Scientist: The target is a bacterial putative gamma-glutamylcyclotransferase: MADIFTYGSLMYTPVWNTVASGGYKKSFATLENYVRRAVINQEYPVVLPQKNSVGVKGVVYFAVNQTDIRRLDEFEGIYYIRKREPVILENMKTIHAEVYILNDIYSAIASDEEWDQSHFEKSGITIFLTNYNGFSR

The starting nanobody, numbered sequentially, is: QVQLVESGGGLVQAGDSLRLSCAASGRTSDLRSMGWFRQAPGKERERVASISWSDGSTDYADSVKGRFTISRDNAKRTLYLQMNTLKPEDTAVYYCAALTFDGGLYWGQGTQVTVSS

Co-folded model of the target and the binder:
Amino acid sequence: MADIFTYGSLMYTPVWNTVASGGYKKSFATLENYVRRAVINQEYPVVLPQKNSVGVKGVVYFAVNQTDIRRLDEFEGIYYIRKREPVILENMKTIHAEVYILNDIYSAIASDEEWDQSHFEKSGITIFLTNYNGFSR
Amino acid sequence: QVQLVESGGGLVQAGDSLRLSCAASGRTSDLRSMGWFRQAPGKERERVASISWSDGSTDYADSVKGRFTISRDNAKRTLYLQMNTLKPEDTAVYYCAALTFDGGLYWGQGTQVTVSS
Repeated sequence: MADIFTYGSLMYTPVWNTVASGGYKKSFATLENYVRRAVINQEYPVVLPQKNSVGVKGVVYFAVNQTDIRRLDEFEGIYYIRKREPVILENMKTIHAEVYILNDIYSAIASDEEWDQSHFEKSGITIFLTNYNGFSR
Repeated sequence: QVQLVESGGGLVQAGDSLRLSCAASGRTSDLRSMGWFRQAPGKERERVASISWSDGSTDYADSVKGRFTISRDNAKRTLYLQMNTLKPEDTAVYYCAALTFDGGLYWGQGTQVTVSS
């Protein structure tokens, strides 16, 4: 089991449910020392290390089972690695959650622009769900 | 942006009290919570106490319950930590932290508290 911090499409329950089958408690959290950037020509983001940043707001899913972690690893694919990092909960408690970080060898896919979360909420979720079948089989 | 400035640290003897202050400035209308953290040499930073900025609810690390009290002054945008019955193990750099509703996490520069036996 692991706590999983999400900062992009997986923050949204409709997207999460296309990948994971278990029910998990969740909470808002902040990932320190990273920035969130748009992926060039895509609707989803990456996070990159950046010291002294204000952090990245996301959602932690608690106690995710190994079957669903494997599904998440397959969903994220080769552009990401899963790394254990401290995250700060809304009550300022620190937990160690696993985060999908941009794999350094694919650094070129990250743009210099912040990911537009409002755009994703308005239209990107629908586009994503229309084009994505998940791991339901 | 939120800027945080701590004050009130110093050298004291075991059993003494200190009061730390943290003045918040800049864009403070969006505060969700504030807290005090501490870091002793060679140790990880740990949360000492936190307070919700909206409803004032508080939470404390077990090691300080009953000895430390977090409070706020909304008019002055100031967070306080009253530290009573100080022990040598309370020796650390104390940091003020603020969390905004958009998930920004801001830190002060820290103030040294040293408790001699």

Colleague: All the structures and binding changes here are computed, not measured in a lab.

Scientist: Relative to the starting nanobody, is the Gly103Trp mutant predicted to bind more tightly or more loosely?

Colleague: Far more loosely. The binder's Gly103, in CDR3, makes a backbone hydrogen bond to Thr30 on a target strand. With tryptophan there is no reliable binding arrangement, so the contacts can't tell us why. The starting design remains the reference.

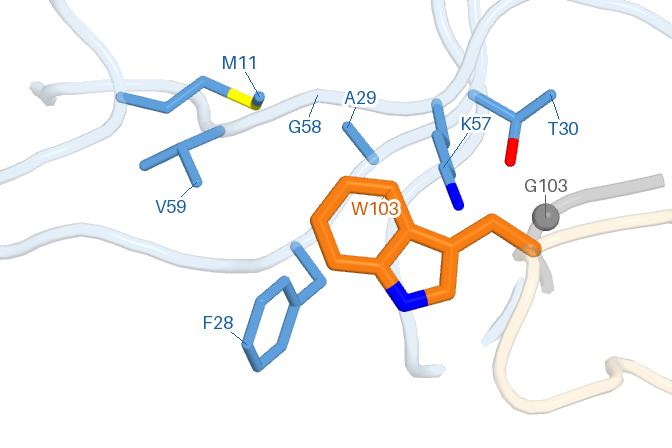
Gly103Trp near target Phe28, Thr30 and Lys57, with the old side chain gray, the new one orange and target residues blue. Each close-up shows one of several predicted models, with close polar atoms joined by dashes; some don't hold up in repeat predictions, and the text doesn't count them.

Scientist: Which better describes Gly104Ser, a stronger binder or a weaker one?

Colleague: A stronger one, in the prediction. This CDR3 glycine only grazes the target's Val54, whereas serine rests against it. The added contact may help, as may a less flexible backbone. This mutant becomes the reference.

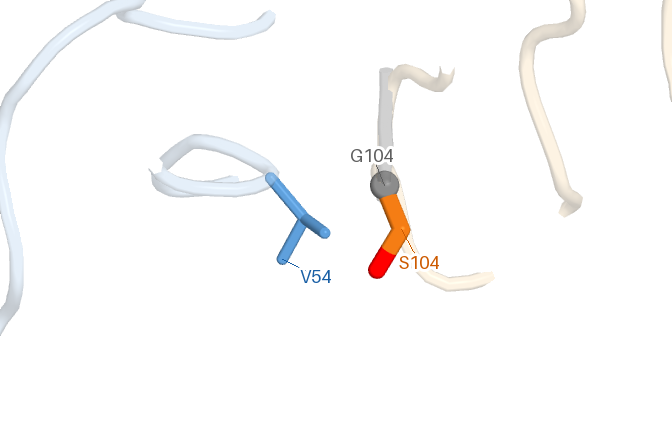
Gly104Ser beside target Val54.

Scientist: How does Gly103Leu affect affinity?

Colleague: Predicted affinity drops sharply. Leucine keeps the backbone bond to target Thr30 and adds contact with target Phe28 and Lys57, while the binder's Trp107 settles against target Glu32. But the binder's Phe101 loses its backbone hydrogen bond to Lys57. Perhaps the new packing doesn't repay the disturbance to the loop.

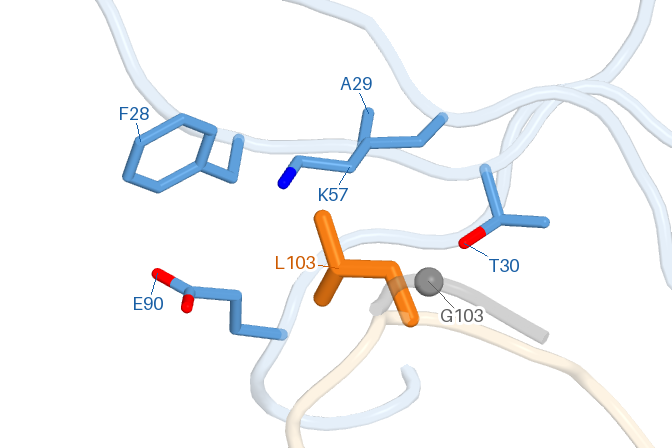
Gly103Leu with target Phe28, Thr30 and Lys57.

Scientist: Is Arg32Ile expected to increase affinity?

Colleague: No, a large decrease is expected. The binder's Arg32, in CDR1, lies against Glu90 in a target loop and forms a salt bridge with it. Isoleucine keeps the contact but cannot pair with the charge, a likely cost. The binder's Ser33 also stops packing against target Met92.

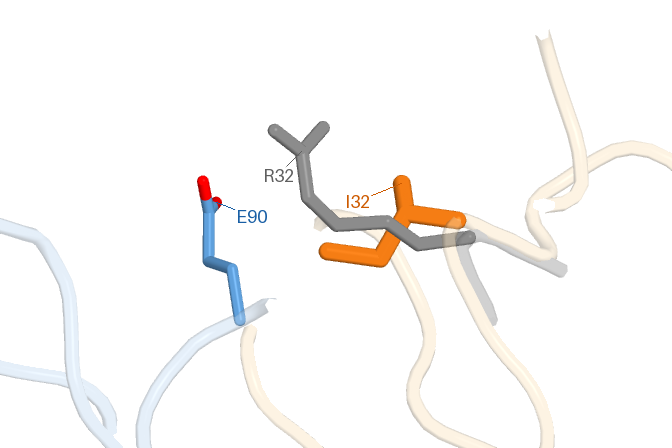
Arg32Ile beside target Glu90.

Scientist: What does Leu99Ser do to affinity?

Colleague: It lowers predicted affinity greatly. The CDR3 leucine sits against target Glu90. Serine still touches it and adds a hydrogen bond to its backbone, but the interface rearranges. The binder's Phe37, Ala97 and Leu105 gain packing, while its Ser50, Phe101 and Gly103 lose hydrogen bonds to target Asn91, Lys57 and Thr30, respectively. Leucine's bulk may help hold the binder in register.

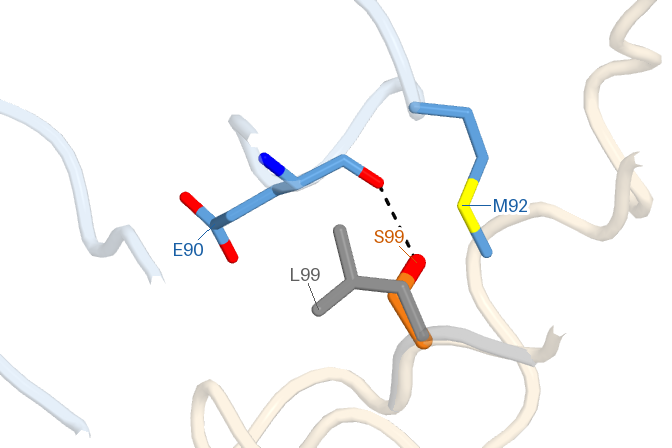
Leu99Ser with target Glu90 and Met92, the old binder laid onto the new pose.

Scientist: Does Gly103Ser hurt binding?

Colleague: Yes, badly, according to the prediction. Glycine's backbone bond to target Thr30 gives way to an uncertain placement of the binder. Even a small side chain can apparently be disruptive here, so size alone is not the explanation.

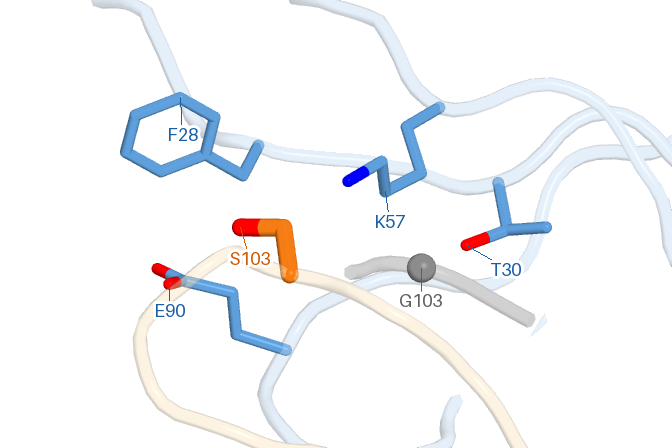
Gly103Ser near target Phe28, Thr30 and Lys57.

Scientist: Is the Arg32Lys mutant tighter or looser than the reference?

Colleague: Much looser, as modelled, with no dependable binding geometry. Lysine keeps the positive charge, but it is shorter and lacks arginine's flat, branched set of hydrogen bond donors. Together with the isoleucine result, that suggests target Glu90 needs arginine's shape as well as its charge.

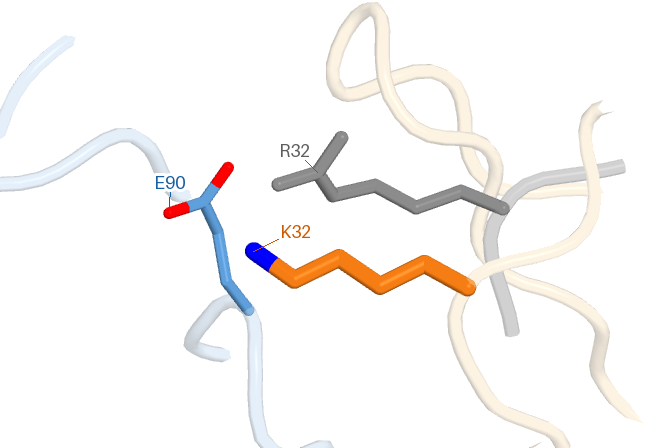
Arg32Lys beside target Glu90.

Scientist: With Ser104 in the reference, does Gly103Trp make a stronger binder or a weaker one?

Colleague: A stronger one is predicted. Tryptophan keeps the backbone bond to target Thr30 and spreads across target Phe28, Ala29, Lys57 and Glu90. The binder loses Phe101's bond to Lys57, as it does with leucine, and Ser33's contact with target Met92, but the broad ring plausibly covers enough surface to compensate.

The same substitution scores poorly beside Gly104, so its benefit depends on the neighbor, perhaps because serine steadies the loop. The reference now carries Gly103Trp/Gly104Ser.

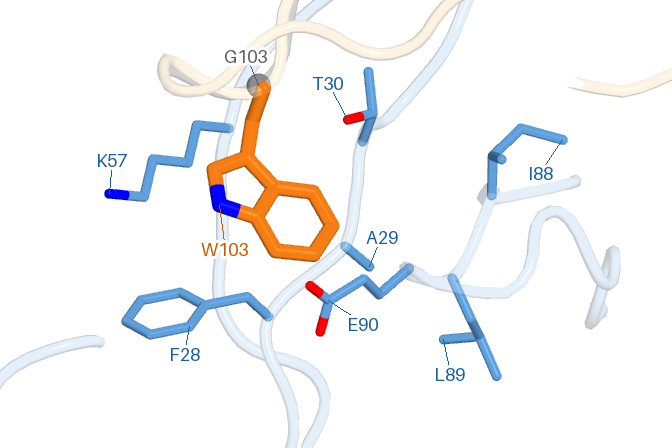
Gly103Trp with target Phe28, Ala29, Thr30, Lys57 and Glu90.

Scientist: What is the effect of Gly35Ser on affinity?

Colleague: Computed affinity falls steeply. The binder's Gly35, at the end of CDR1, just brushes target Met92, and the serine mutant has no trustworthy pose. Glycine may be leaving room that the methionine needs.

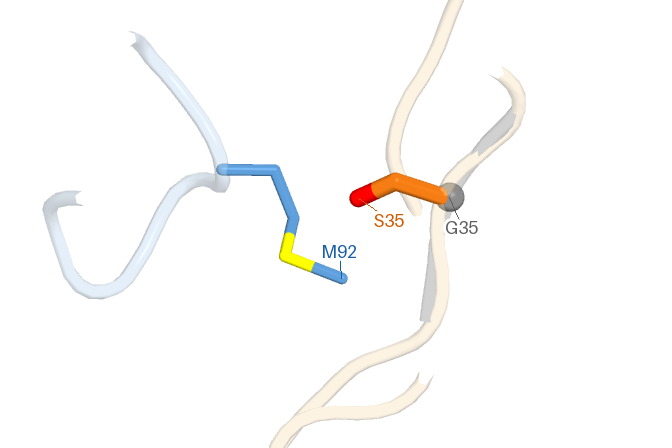
Gly35Ser near target Met92, the mutant laid onto the earlier design's pose.

Scientist: Should we expect Asp59Ser to increase affinity?

Colleague: No, little change is expected. This CDR2 aspartate makes glancing contact with target Asn91, and serine makes equally slight contact with target Lys93. Neither seems to contribute much, and the reference keeps aspartate.

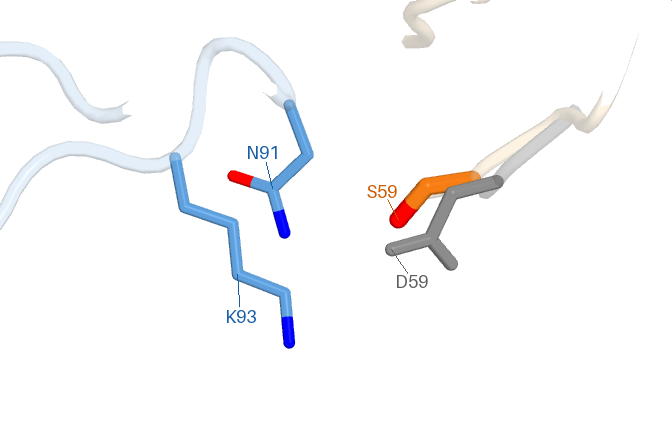
Asp59Ser near target Asn91 and Lys93.

Scientist: What does Ser104Gln do to binding?

Colleague: It weakens predicted binding severely. Serine lies against target Val54, but with glutamine the model cannot place the binder with confidence. A long polar side chain may be a poor partner for valine, though that is conjecture.

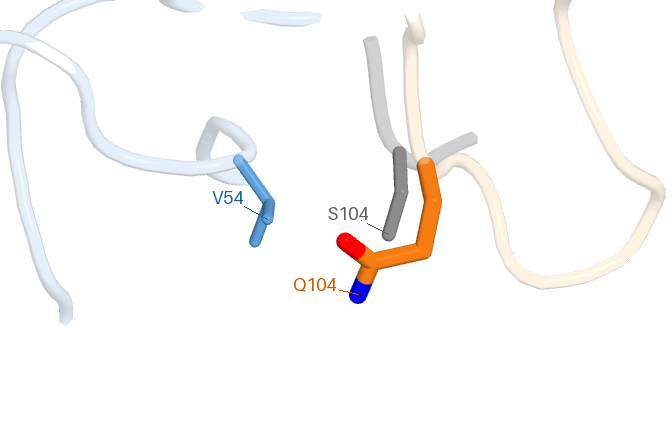
Ser104Gln beside target Val54.

Scientist: Does Asp59Asn hurt binding?

Colleague: No, it is predicted to help. Asparagine only skims target Asn91, as aspartate does, and the binder's Ser33 regains its packing against target Met92. Removing the charge can't be the whole reason, since serine does that without benefit, and the local contacts don't explain the gain. Asn59 joins the reference.

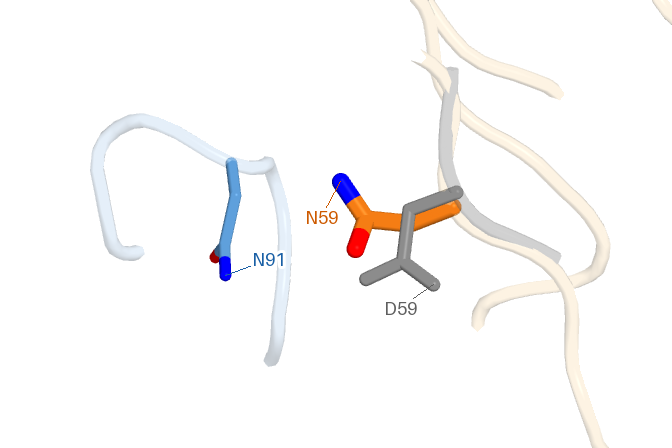
Asp59Asn near target Asn91.

Scientist: Does the Ser50Ile mutant bind more tightly or more loosely?

Colleague: Far more loosely, by prediction, with no convincing docked structure. The binder's Ser50, in CDR2, hydrogen bonds to the backbone of target Asn91 and nestles against target Met92. Isoleucine has no hydroxyl for that bond, and its branched bulk may crowd the methionine.

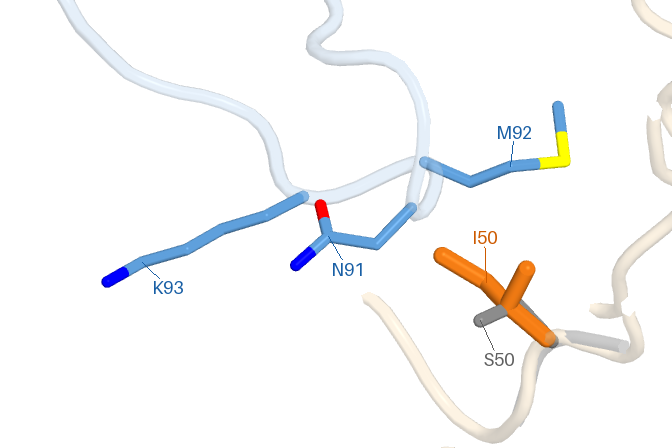
Ser50Ile near target Asn91, Met92 and Lys93, the mutant laid onto the earlier design's pose.

Scientist: Is Leu99Pro a stronger binder or a weaker one?

Colleague: A much weaker one in the model, and its position on the target is uncertain. Proline lacks the reach that lets leucine lie against target Glu90, and it constrains the backbone at the base of CDR3. As with serine, losing leucine's bulk may be the problem.

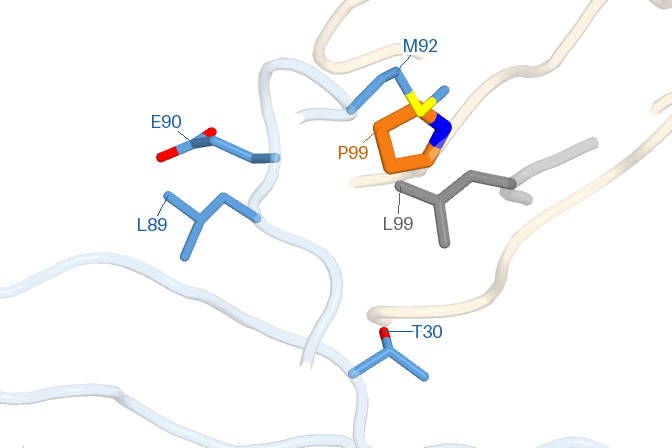
Leu99Pro near target Glu90 and Met92.

Scientist: How does affinity respond to Ser104Phe?

Colleague: There is no discernible predicted effect. Phenylalanine packs against target Val54, as serine does. A large side chain can therefore fit, so size alone doesn't account for the glutamine result, but the extra bulk brings no benefit. Serine stays.

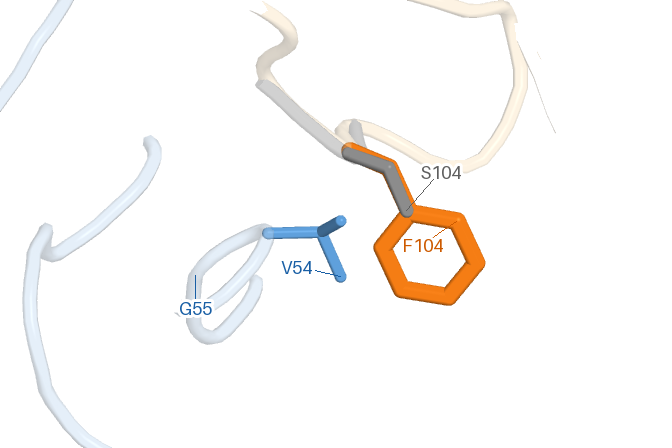
Ser104Phe with target Val54 and Gly55.

Scientist: Is Ala98Leu expected to raise affinity?

Colleague: No, it is expected to stay about level. At this CDR3 position, both alanine and leucine scarcely reach target Met92. The binder's Leu99 gains contact with that methionine while its Ser33 loses contact, which may be an even trade. Alanine stays.

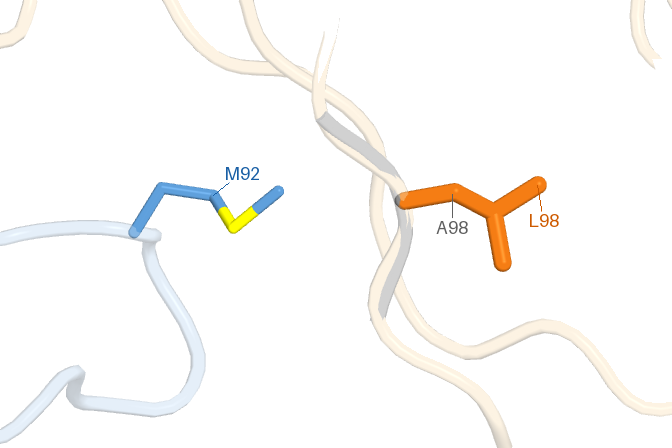
Ala98Leu near target Met92.

Scientist: Which design is best overall?

Colleague: The Asp59Asn/Gly103Trp/Gly104Ser mutant, which has a confidently modelled interface and is predicted to bind far better than the start: QVQLVESGGGLVQAGDSLRLSCAASGRTSDLRSMGWFRQAPGKERERVASISWSDGSTNYADSVKGRFTISRDNAKRTLYLQMNTLKPEDTAVYYCAALTFDWSLYWGQGTQVTVSS

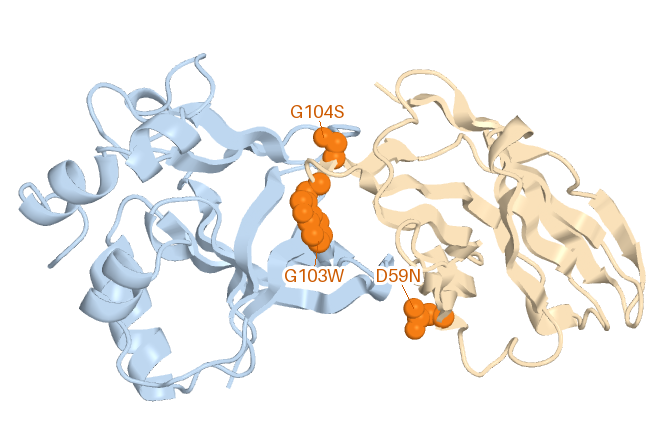
The final complex, with the target pale blue, the binder pale orange and the side chains that differ from the start as orange spheres.

Scientist: What does this target want from a binder?

Colleague: The predictions favor a close fit around the target's Glu90, Asn91 and Met92. On the binder, that means arginine at 32 for the salt bridge, leucine at 99 for packing, glycine at 35 to leave space, and small hydroxyl side chains at 33 and 50 to bond with the target backbone.

The binder's framework contributes too, although no mutant tests it. Phe37 and Arg47 lie against target Met92, Arg45 and Trp107 make polar contacts with target Glu32, and Glu44 hydrogen bonds to target His96.

In CDR3, the predictions favor tryptophan at 103 across the target's Phe28 and Ala29, with serine at 104 against its Val54. Backbone hydrogen bonds from binder positions 103 and 105 tie this stretch to target Thr30 and Val54. Phenylalanine is tolerated at 104 and leucine at 98, while asparagine is preferred at 59 for unclear reasons.

The binder changes to avoid are lysine or isoleucine at 32, serine at 35, isoleucine at 50, serine or proline at 99, leucine or serine at 103, and glutamine at 104. Positions 103 and 104 are best chosen together, since Trp103 is predicted to help beside serine and to hurt beside glycine.